# A nanobody against L-rhamnose mutarotase

The binder covered a patch of helices and a short connecting loop on L-rhamnose mutarotase from Hyphomicrobiales, where tryptophan, proline and valine lay among charged side chains. Every structure and binding effect described here was predicted by computation, not measured.

Target sequence: MPRHAWVLEVRPGFEDEYKRRHDEIWPELVEEIRRAGQRNYAVFRHGLTLFGTFECDDIEKVYAVMKDSEVFKRWGAFNANIMKAEINPETGYPYLLPKAWELEG

Starting nanobody, numbered sequentially rather than by an antibody scheme: QVQLQESGGGLVEAGGSLRLSCLGSGLESSPAGRGWFRQAPGKEREFVASITAYGRTTNYADSVKGRFTISRDNAKNTVYLQMSSLKPEDTAVYYCAGSFAGKDLVWGQGTQVTVSS

Predicted starting complex, target first:
Amino acid sequence: MPRHAWVLEVRPGFEDEYKRRHDEIWPELVEEIRRAGQRNYAVFRHGLTLFGTFECDDIEKVYAVMKDSEVFKRWGAFNANIMKAEINPETGYPYLLPKAWELEG
Amino acid sequence: QVQLQESGGGLVEAGGSLRLSCLGSGLESSPAGRGWFRQAPGKEREFVASITAYGRTTNYADSVKGRFTISRDNAKNTVYLQMSSLKPEDTAVYYCAGSFAGKDLVWGQGTQVTVSS
Repeated sequence: MPRHAWVLEVRPGFEDEYKRRHDEIWPELVEEIRRAGQRNYAVFRHGLTLFGTFECDDIEKVYAVMKDSEVFKRWGAFNANIMKAEINPETGYPYLLPKAWELEG
Repeated sequence: QVQLQESGGGLVEAGGSLRLSCLGSGLESSPAGRGWFRQAPGKEREFVASITAYGRTTNYADSVKGRFTISRDNAKNTVYLQMSSLKPEDTAVYYCAGSFAGKDLVWGQGTQVTVSS
């Protein structure tokens, strides 16, 4: 299952609030993540920088599900006051990072 | 192991009201976010309403906003869906789901709601 990554930013002073909101993640967002086929999803933070990673078999399915998802849109709007997210207007999803290296297995 | 059980479904006339309950049981003592989803015959399951672990945030699908109210009683480990002004299009199996300790959703077995015209 291919692994993907994105990078985003939390606004200064909102580091703890970011964690709290994700600890209280909405069940409907968890369902959208599963419906999109994302697995092993994690977000790391260093300073204000957020590194998200997930696995999926079909990245185009992730884009298709999330572009049409009112749930994903509401989650983005809900978090807009605490973080910056650069969204690819063609996919409706954050830009994915090029994979520099991977060890399988 | 956490389990969820819905109750309160039934047959009701259009314009009527029902209250659904979602009882949680298991070894988990911490509250978690819960939501209601529904599935009508021949349709995909859709989101209805959700509430965060301590009730700080609630969300509703546009189709039920103003008619349905989600609430919770953490002492009873129960989440409620108060449904008012019911329409035939609300006919579906209603499922409760919850996210516990960063794990995948736990689903109940569902309860049938049928709204007659």

The binder's CDR2 met target E24, W26 and E28, while CDR3 met P27, V30, E31 and R34. Framework residues added contacts with target E28, E31 and R74. Each mutant was built on and compared with the template, the best design at that point.

## 1. G35→S, Y54→L and L105→S

Binder L105, in CDR3, rested against target P27, V30 and E31, while G35 grazed P27 and Y54 grazed E24. The mutant was predicted to bind far worse. No reliable pose emerged. Serine probably left the nonpolar patch under L105 uncovered, though the other mutations may have contributed.

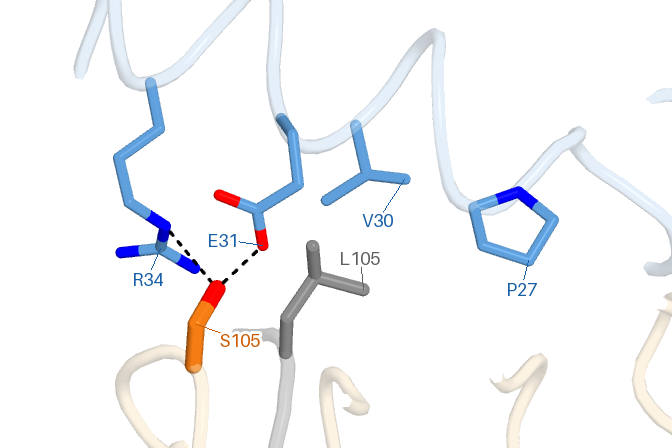
Binder L105→S beside target P27, V30 and E31, with the old side chain gray, the new one orange and target residues blue. Only one of the repeated predictions is pictured each time, with dashes for its possible hydrogen bonds; a bond that most other predictions lack is treated as absent in the text.

## 2. S50→K and T57→E

In the binder's CDR2, S50 hydrogen-bonded to target E28 and T57 lay against target W26. Predicted affinity was much lower, and the binder could not be placed with confidence. Lysine may have been too long, or glutamate a poor neighbour for the tryptophan ring.

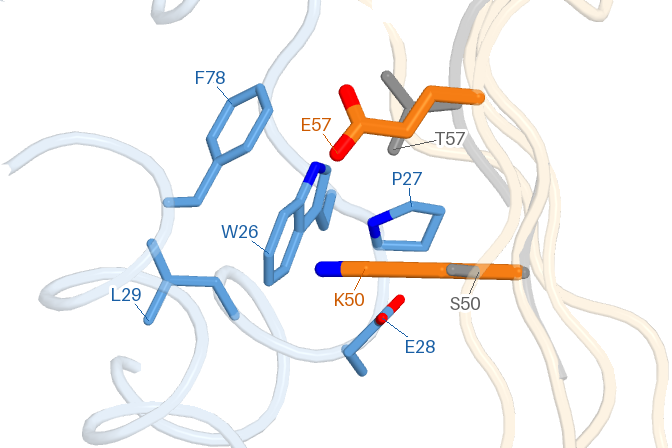
Binder S50→K and T57→E, overlaid on the template's pose near target W26 and E28.

## 3. D104→E and L105→G

Binder D104 formed a salt bridge with target R34, and L105 covered target P27, V30 and E31. This pair greatly underperformed in silico, giving no dependable complex. Since glutamate kept the charge, removal of the leucine side chain seemed the likelier cause.

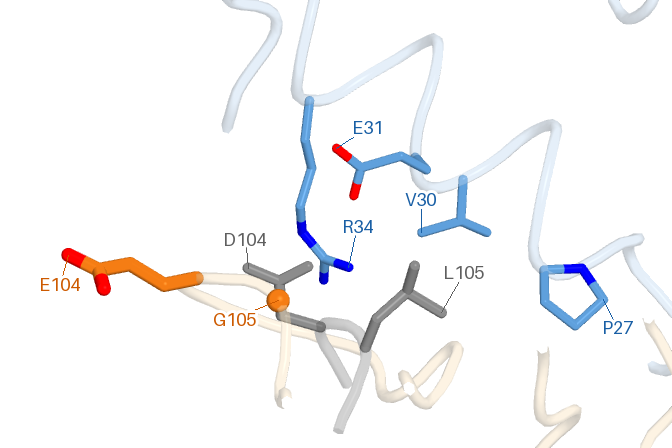
Binder L105→G and D104→E with target P27, V30, E31 and R34.

## 4. S50→N and S99→R

Both binder serines faced the target, S50 bonding to E28 and S99 brushing I25 and V30. By the model, the mutant was far less likely to bind. Its pose was uncertain, but larger polar side chains may have crowded these sites.

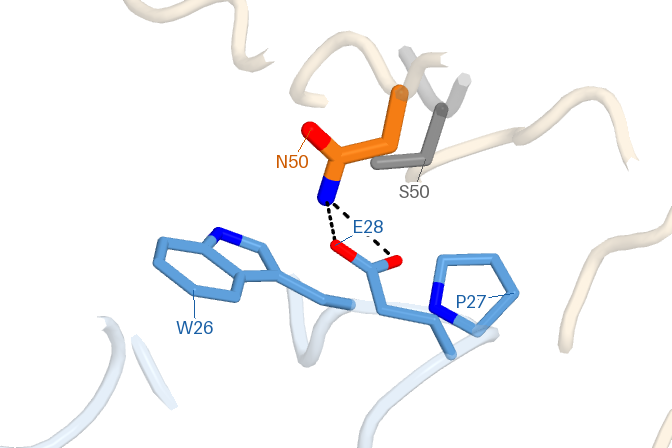
Binder S50→N near target W26, P27 and E28.

## 5. R34→Q, S50→Y and S99→V

The binder's own R34 skimmed target P27, S50 bonded to target E28, and S99 just reached target I25 and V30. Predicted affinity fell sharply. With no trustworthy pose the cause stayed open, although tyrosine's bulk in place of a small serine was a plausible suspect.

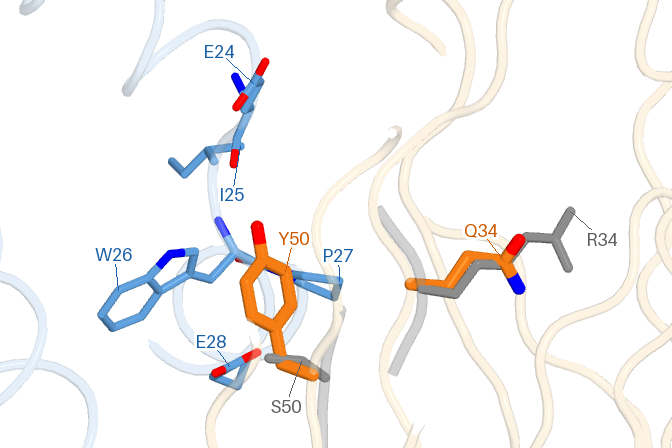
Binder S50→Y and R34→Q, superposed on the template's pose near target P27 and E28.

## 6. R56→N and T57→A

Binder R56 made a salt bridge with target E24 while sitting near the like-charged R20, and T57 touched target W26. The mutant was predicted to bind worse. Neither new residue held a steady contact, and binder N59 also lost W26, so reduced packing on that ring may have contributed.

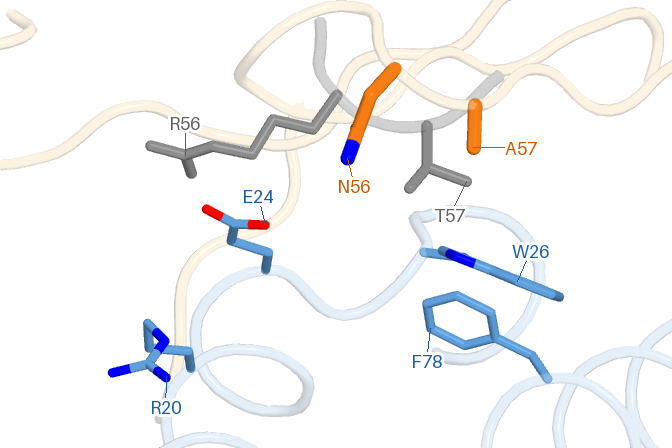
Binder R56→N and T57→A with target R20, E24 and W26.

## 7. T57→R and L105→Q

Binder T57 leaned on target W26, and L105 on target P27, V30 and E31. In silico, the mutant underperformed by a wide margin and had no convincing pose. Long polar side chains probably suited these largely nonpolar contacts poorly.

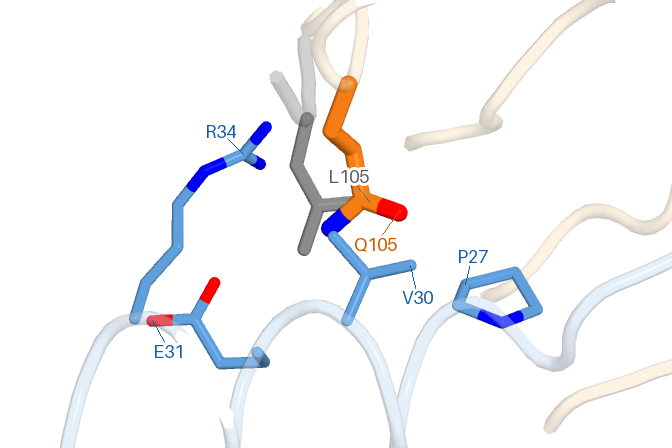
Binder L105→Q beside target P27, V30 and E31.

## 8. G35→A and N59→D

Binder G35 lightly touched target P27, while N59 lay against target W26 and hydrogen-bonded to E28. Binding became much less likely, by the model. A35 packed against P27, and D59 formed a salt bridge with target R74 but sat close to the negative E28. That repulsion, with both D59 and binder T57 off W26, probably outweighed the gains.

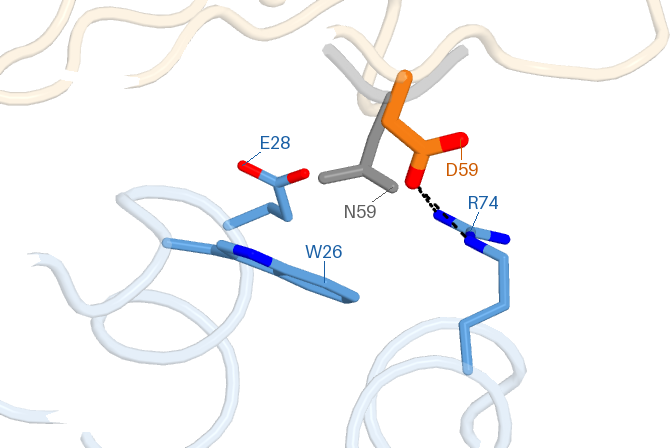
Binder N59→D among target W26, E28 and R74.

## 9. G33→M and T57→W

Binder G33, in CDR1, scarcely reached target P27, and T57 rested on target W26. The mutant had far lower predicted affinity. M33 nevertheless packed along target E24 through P27, binder S50 gained P27, and W57 met target F78 instead of W26. These contacts did not readily explain the result.

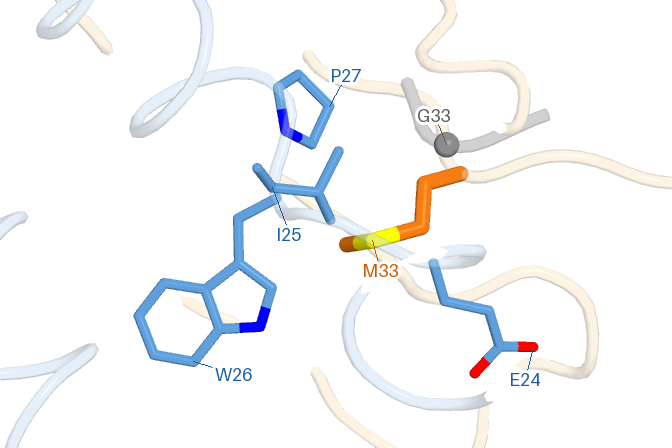
Binder G33→M alongside target E24, I25, W26 and P27.

## 10. Y54→W and L105→F

Binder Y54 had marginal contact with target E24, whereas L105 sat on target P27, V30 and E31. The model predicted much worse binding and found no reliable placement. Both replacements were larger, suggesting that shape mattered as well as hydrophobicity.

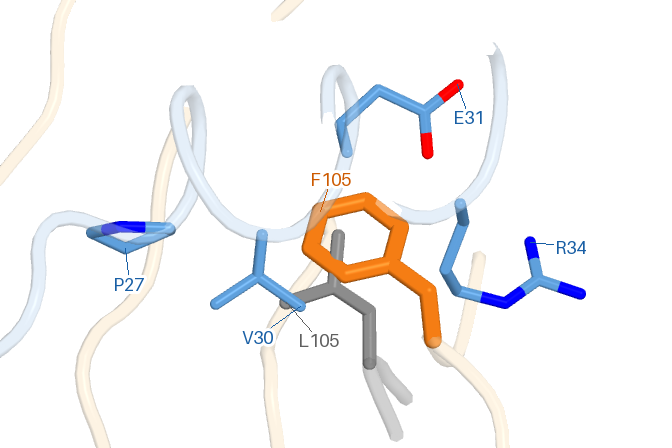
Binder L105→F near target P27, V30 and E31.

## 11. R56→K and N59→Q

Binder R56 paired with target E24 near R20, and N59 engaged target W26 and E28. The mutant heavily underperformed the template in silico. K56 had no stable partner. Q59 kept W26 but bonded to target R74 instead of E28, and binder T57 lost W26. Glutamine's extra methylene may have shifted this part of CDR2.

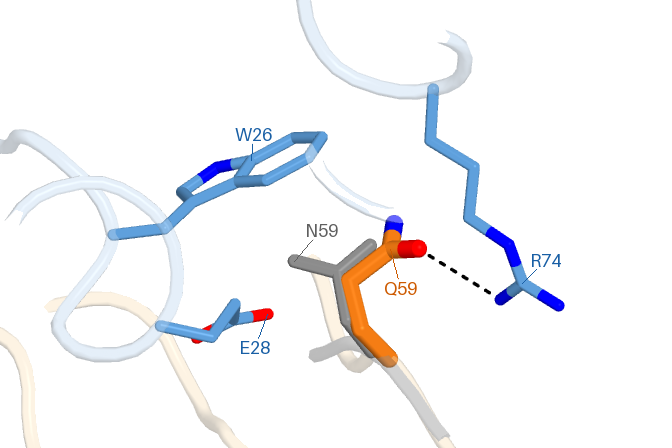
Binder N59→Q with target W26, E28 and R74.

## 12. S50→P, S99→A and L105→K

Binder S50 bonded to target E28, S99 grazed I25 and V30, and L105 covered P27, V30 and E31. The model rated this mutant far less likely to bind and left its pose unresolved. Proline removed a hydrogen-bond donor and lysine brought charge to a nonpolar contact, so either could have been responsible.

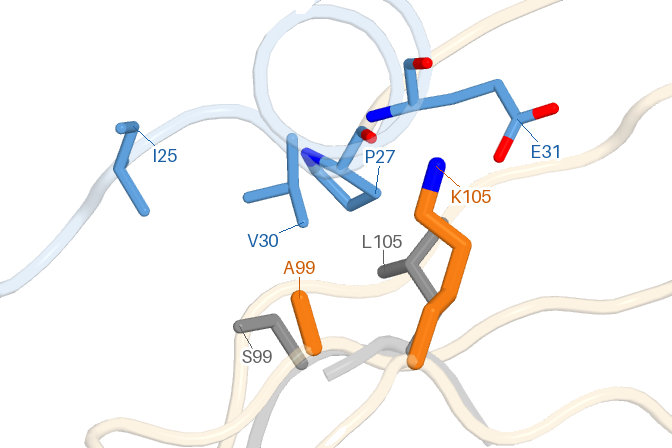
Binder L105→K and S99→A, overlaid on the template's pose near target I25, P27, V30 and E31.

## 13. S99→V and D104→S

In the binder's CDR3, S99 only brushed target I25 and V30, while D104 was salt-bridged to target R34. The mutant was predicted to bind better and became the template.

V99 packed against target P27 and V30. S104 made no lasting contact, and the salt bridge from binder R45 to target E31 also disappeared. Better nonpolar packing probably outweighed the lost ion pairs, which often contribute little when exposed to water, although neither mutation was tested alone. The same valine had appeared in mutant 5, where its companions may have masked any benefit.

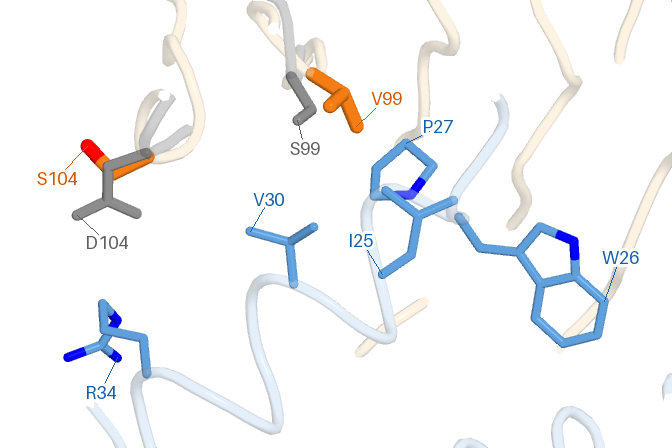
Binder S99→V and D104→S with target P27, V30 and R34.

## 14. A32→N and G33→S

In the binder's CDR1, A32 had no consistent target contact and G33 just touched target P27. This mutant outperformed the template in silico, and both mutations were carried forward.

S33 hydrogen-bonded to the backbone of target E24 and I25 and packed against P27, while N32 still lacked a partner. Serine therefore seemed the likelier contributor, its short side chain suited to reaching exposed backbone without adding much bulk.

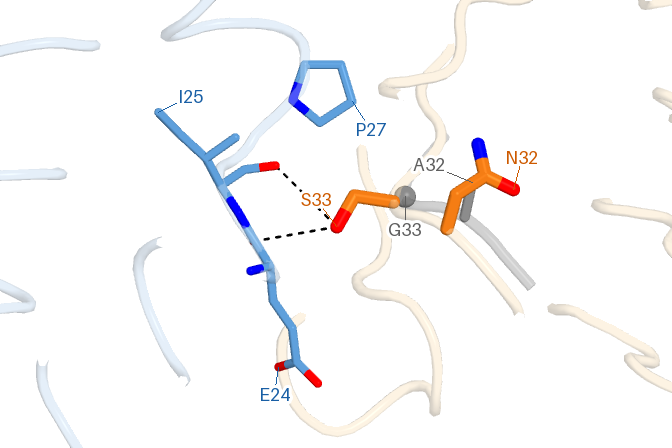
Binder G33→S and A32→N near target E24, I25 and P27.

## 15. R34→Y, S50→K and T57→V

Binder R34 grazed target P27, S50 touched P27 and bonded to E28, and T57 lay on W26. Predicted affinity was far lower.

Y34 remained peripheral and V57 had no steady contact. K50 packed along target W26 through E28 and salt-bridged to E28, but approached the positive target R74. Binder N32 and A53 gained target D23 and E24 respectively, while binder N59 lost W26, D62 lost R74 and L105 lost E31. Accommodating lysine may have displaced the wider interface.

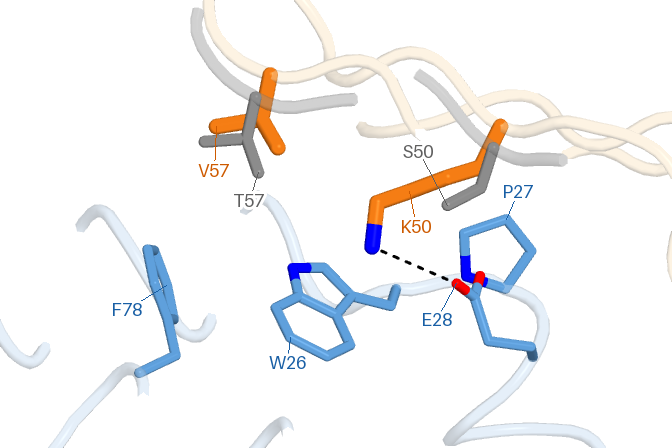
Binder S50→K and T57→V with target W26, P27, E28 and F78.

## 16. A53→H, G55→S and R56→G

Binder A53 skimmed target E24, G55 had no regular partner, and R56 bridged to E24 close to target R20. By the model, the mutant was more likely to bind, and it became the template.

The backbones of binder H53, Y54 and S55 now hydrogen-bonded to E24, as did the S55 side chain, and binder N32 bonded to the backbone of target D23. G56 made no steady contact. Losing arginine may have eased repulsion from R20 and let the loop cradle the E24 carboxylate, though the mutations were not separated. In exchange, binder S33 lost its bond to E24, T57 left W26, and D62 lost its salt bridge to target R74.

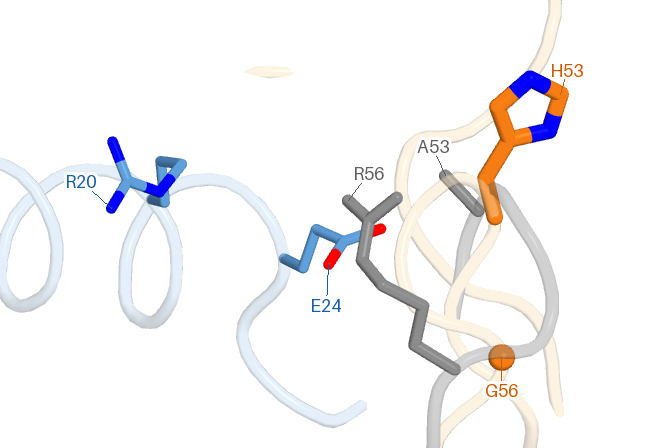
Binder R56→G and A53→H beside target R20 and E24.

## 17. T52→V, H53→Y and S55→Y

All three binder residues met target E24: T52 by packing, H53 through its backbone, and S55 through both backbone and hydroxyl. The mutant was predicted to bind much worse.

V52 and Y53 preserved their contacts, but Y55 gave up E24 to hydrogen-bond with target E17 and R20. Binder V99 gained target I25, while T57 lost target F78. Disruption of the bonds around E24 was the most plausible cause.

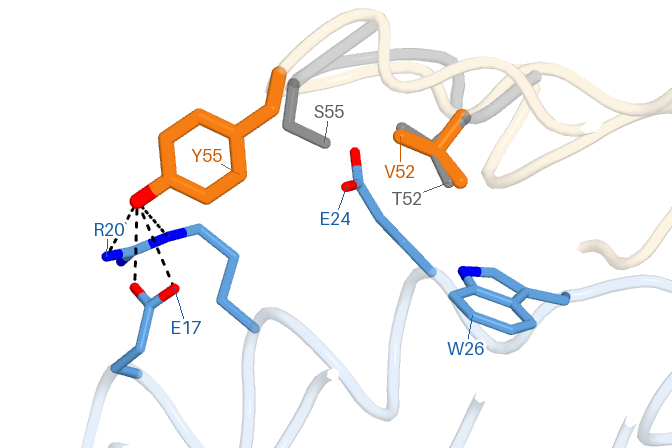
Binder S55→Y and T52→V with target E17, R20 and E24.

## The final design and what the target favored

Mutant 16 was the best overall, with far higher predicted affinity than the start and a confidently modelled interface. It carried A32→N, G33→S, A53→H, G55→S, R56→G, S99→V and D104→S.

Final sequence: QVQLQESGGGLVEAGGSLRLSCLGSGLESSPNSRGWFRQAPGKEREFVASITHYSGTTNYADSVKGRFTISRDNAKNTVYLQMSSLKPEDTAVYYCAGVFAGKSLVWGQGTQVTVSS

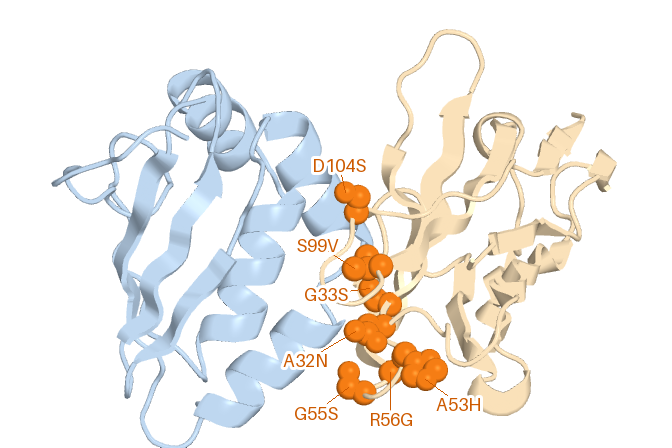
The final complex, with the target pale blue, the binder pale orange and side chains that differ from the start as orange spheres.

The predictions favored aliphatic side chains, binder V99 and L105, over target P27 and V30. They also favored compact polar residues placed for hydrogen bonds: binder N32 and S33 at the backbone of target D23 and I25, S50 at E28, and S55 with the neighbouring CDR2 backbone around E24. Binder N59 on target W26, T57 on F78, and the framework aromatics F37 and F47 around E28 completed the interface.

The predictions argued against replacing binder L105, S50, T57 or N59, putting a bulky ring at position 55, or placing negative charge beside target E28, although each of these was tested only alongside other mutations. Several starting salt bridges were dispensable in the model, and added bulk or extra contacts did not by themselves raise predicted affinity.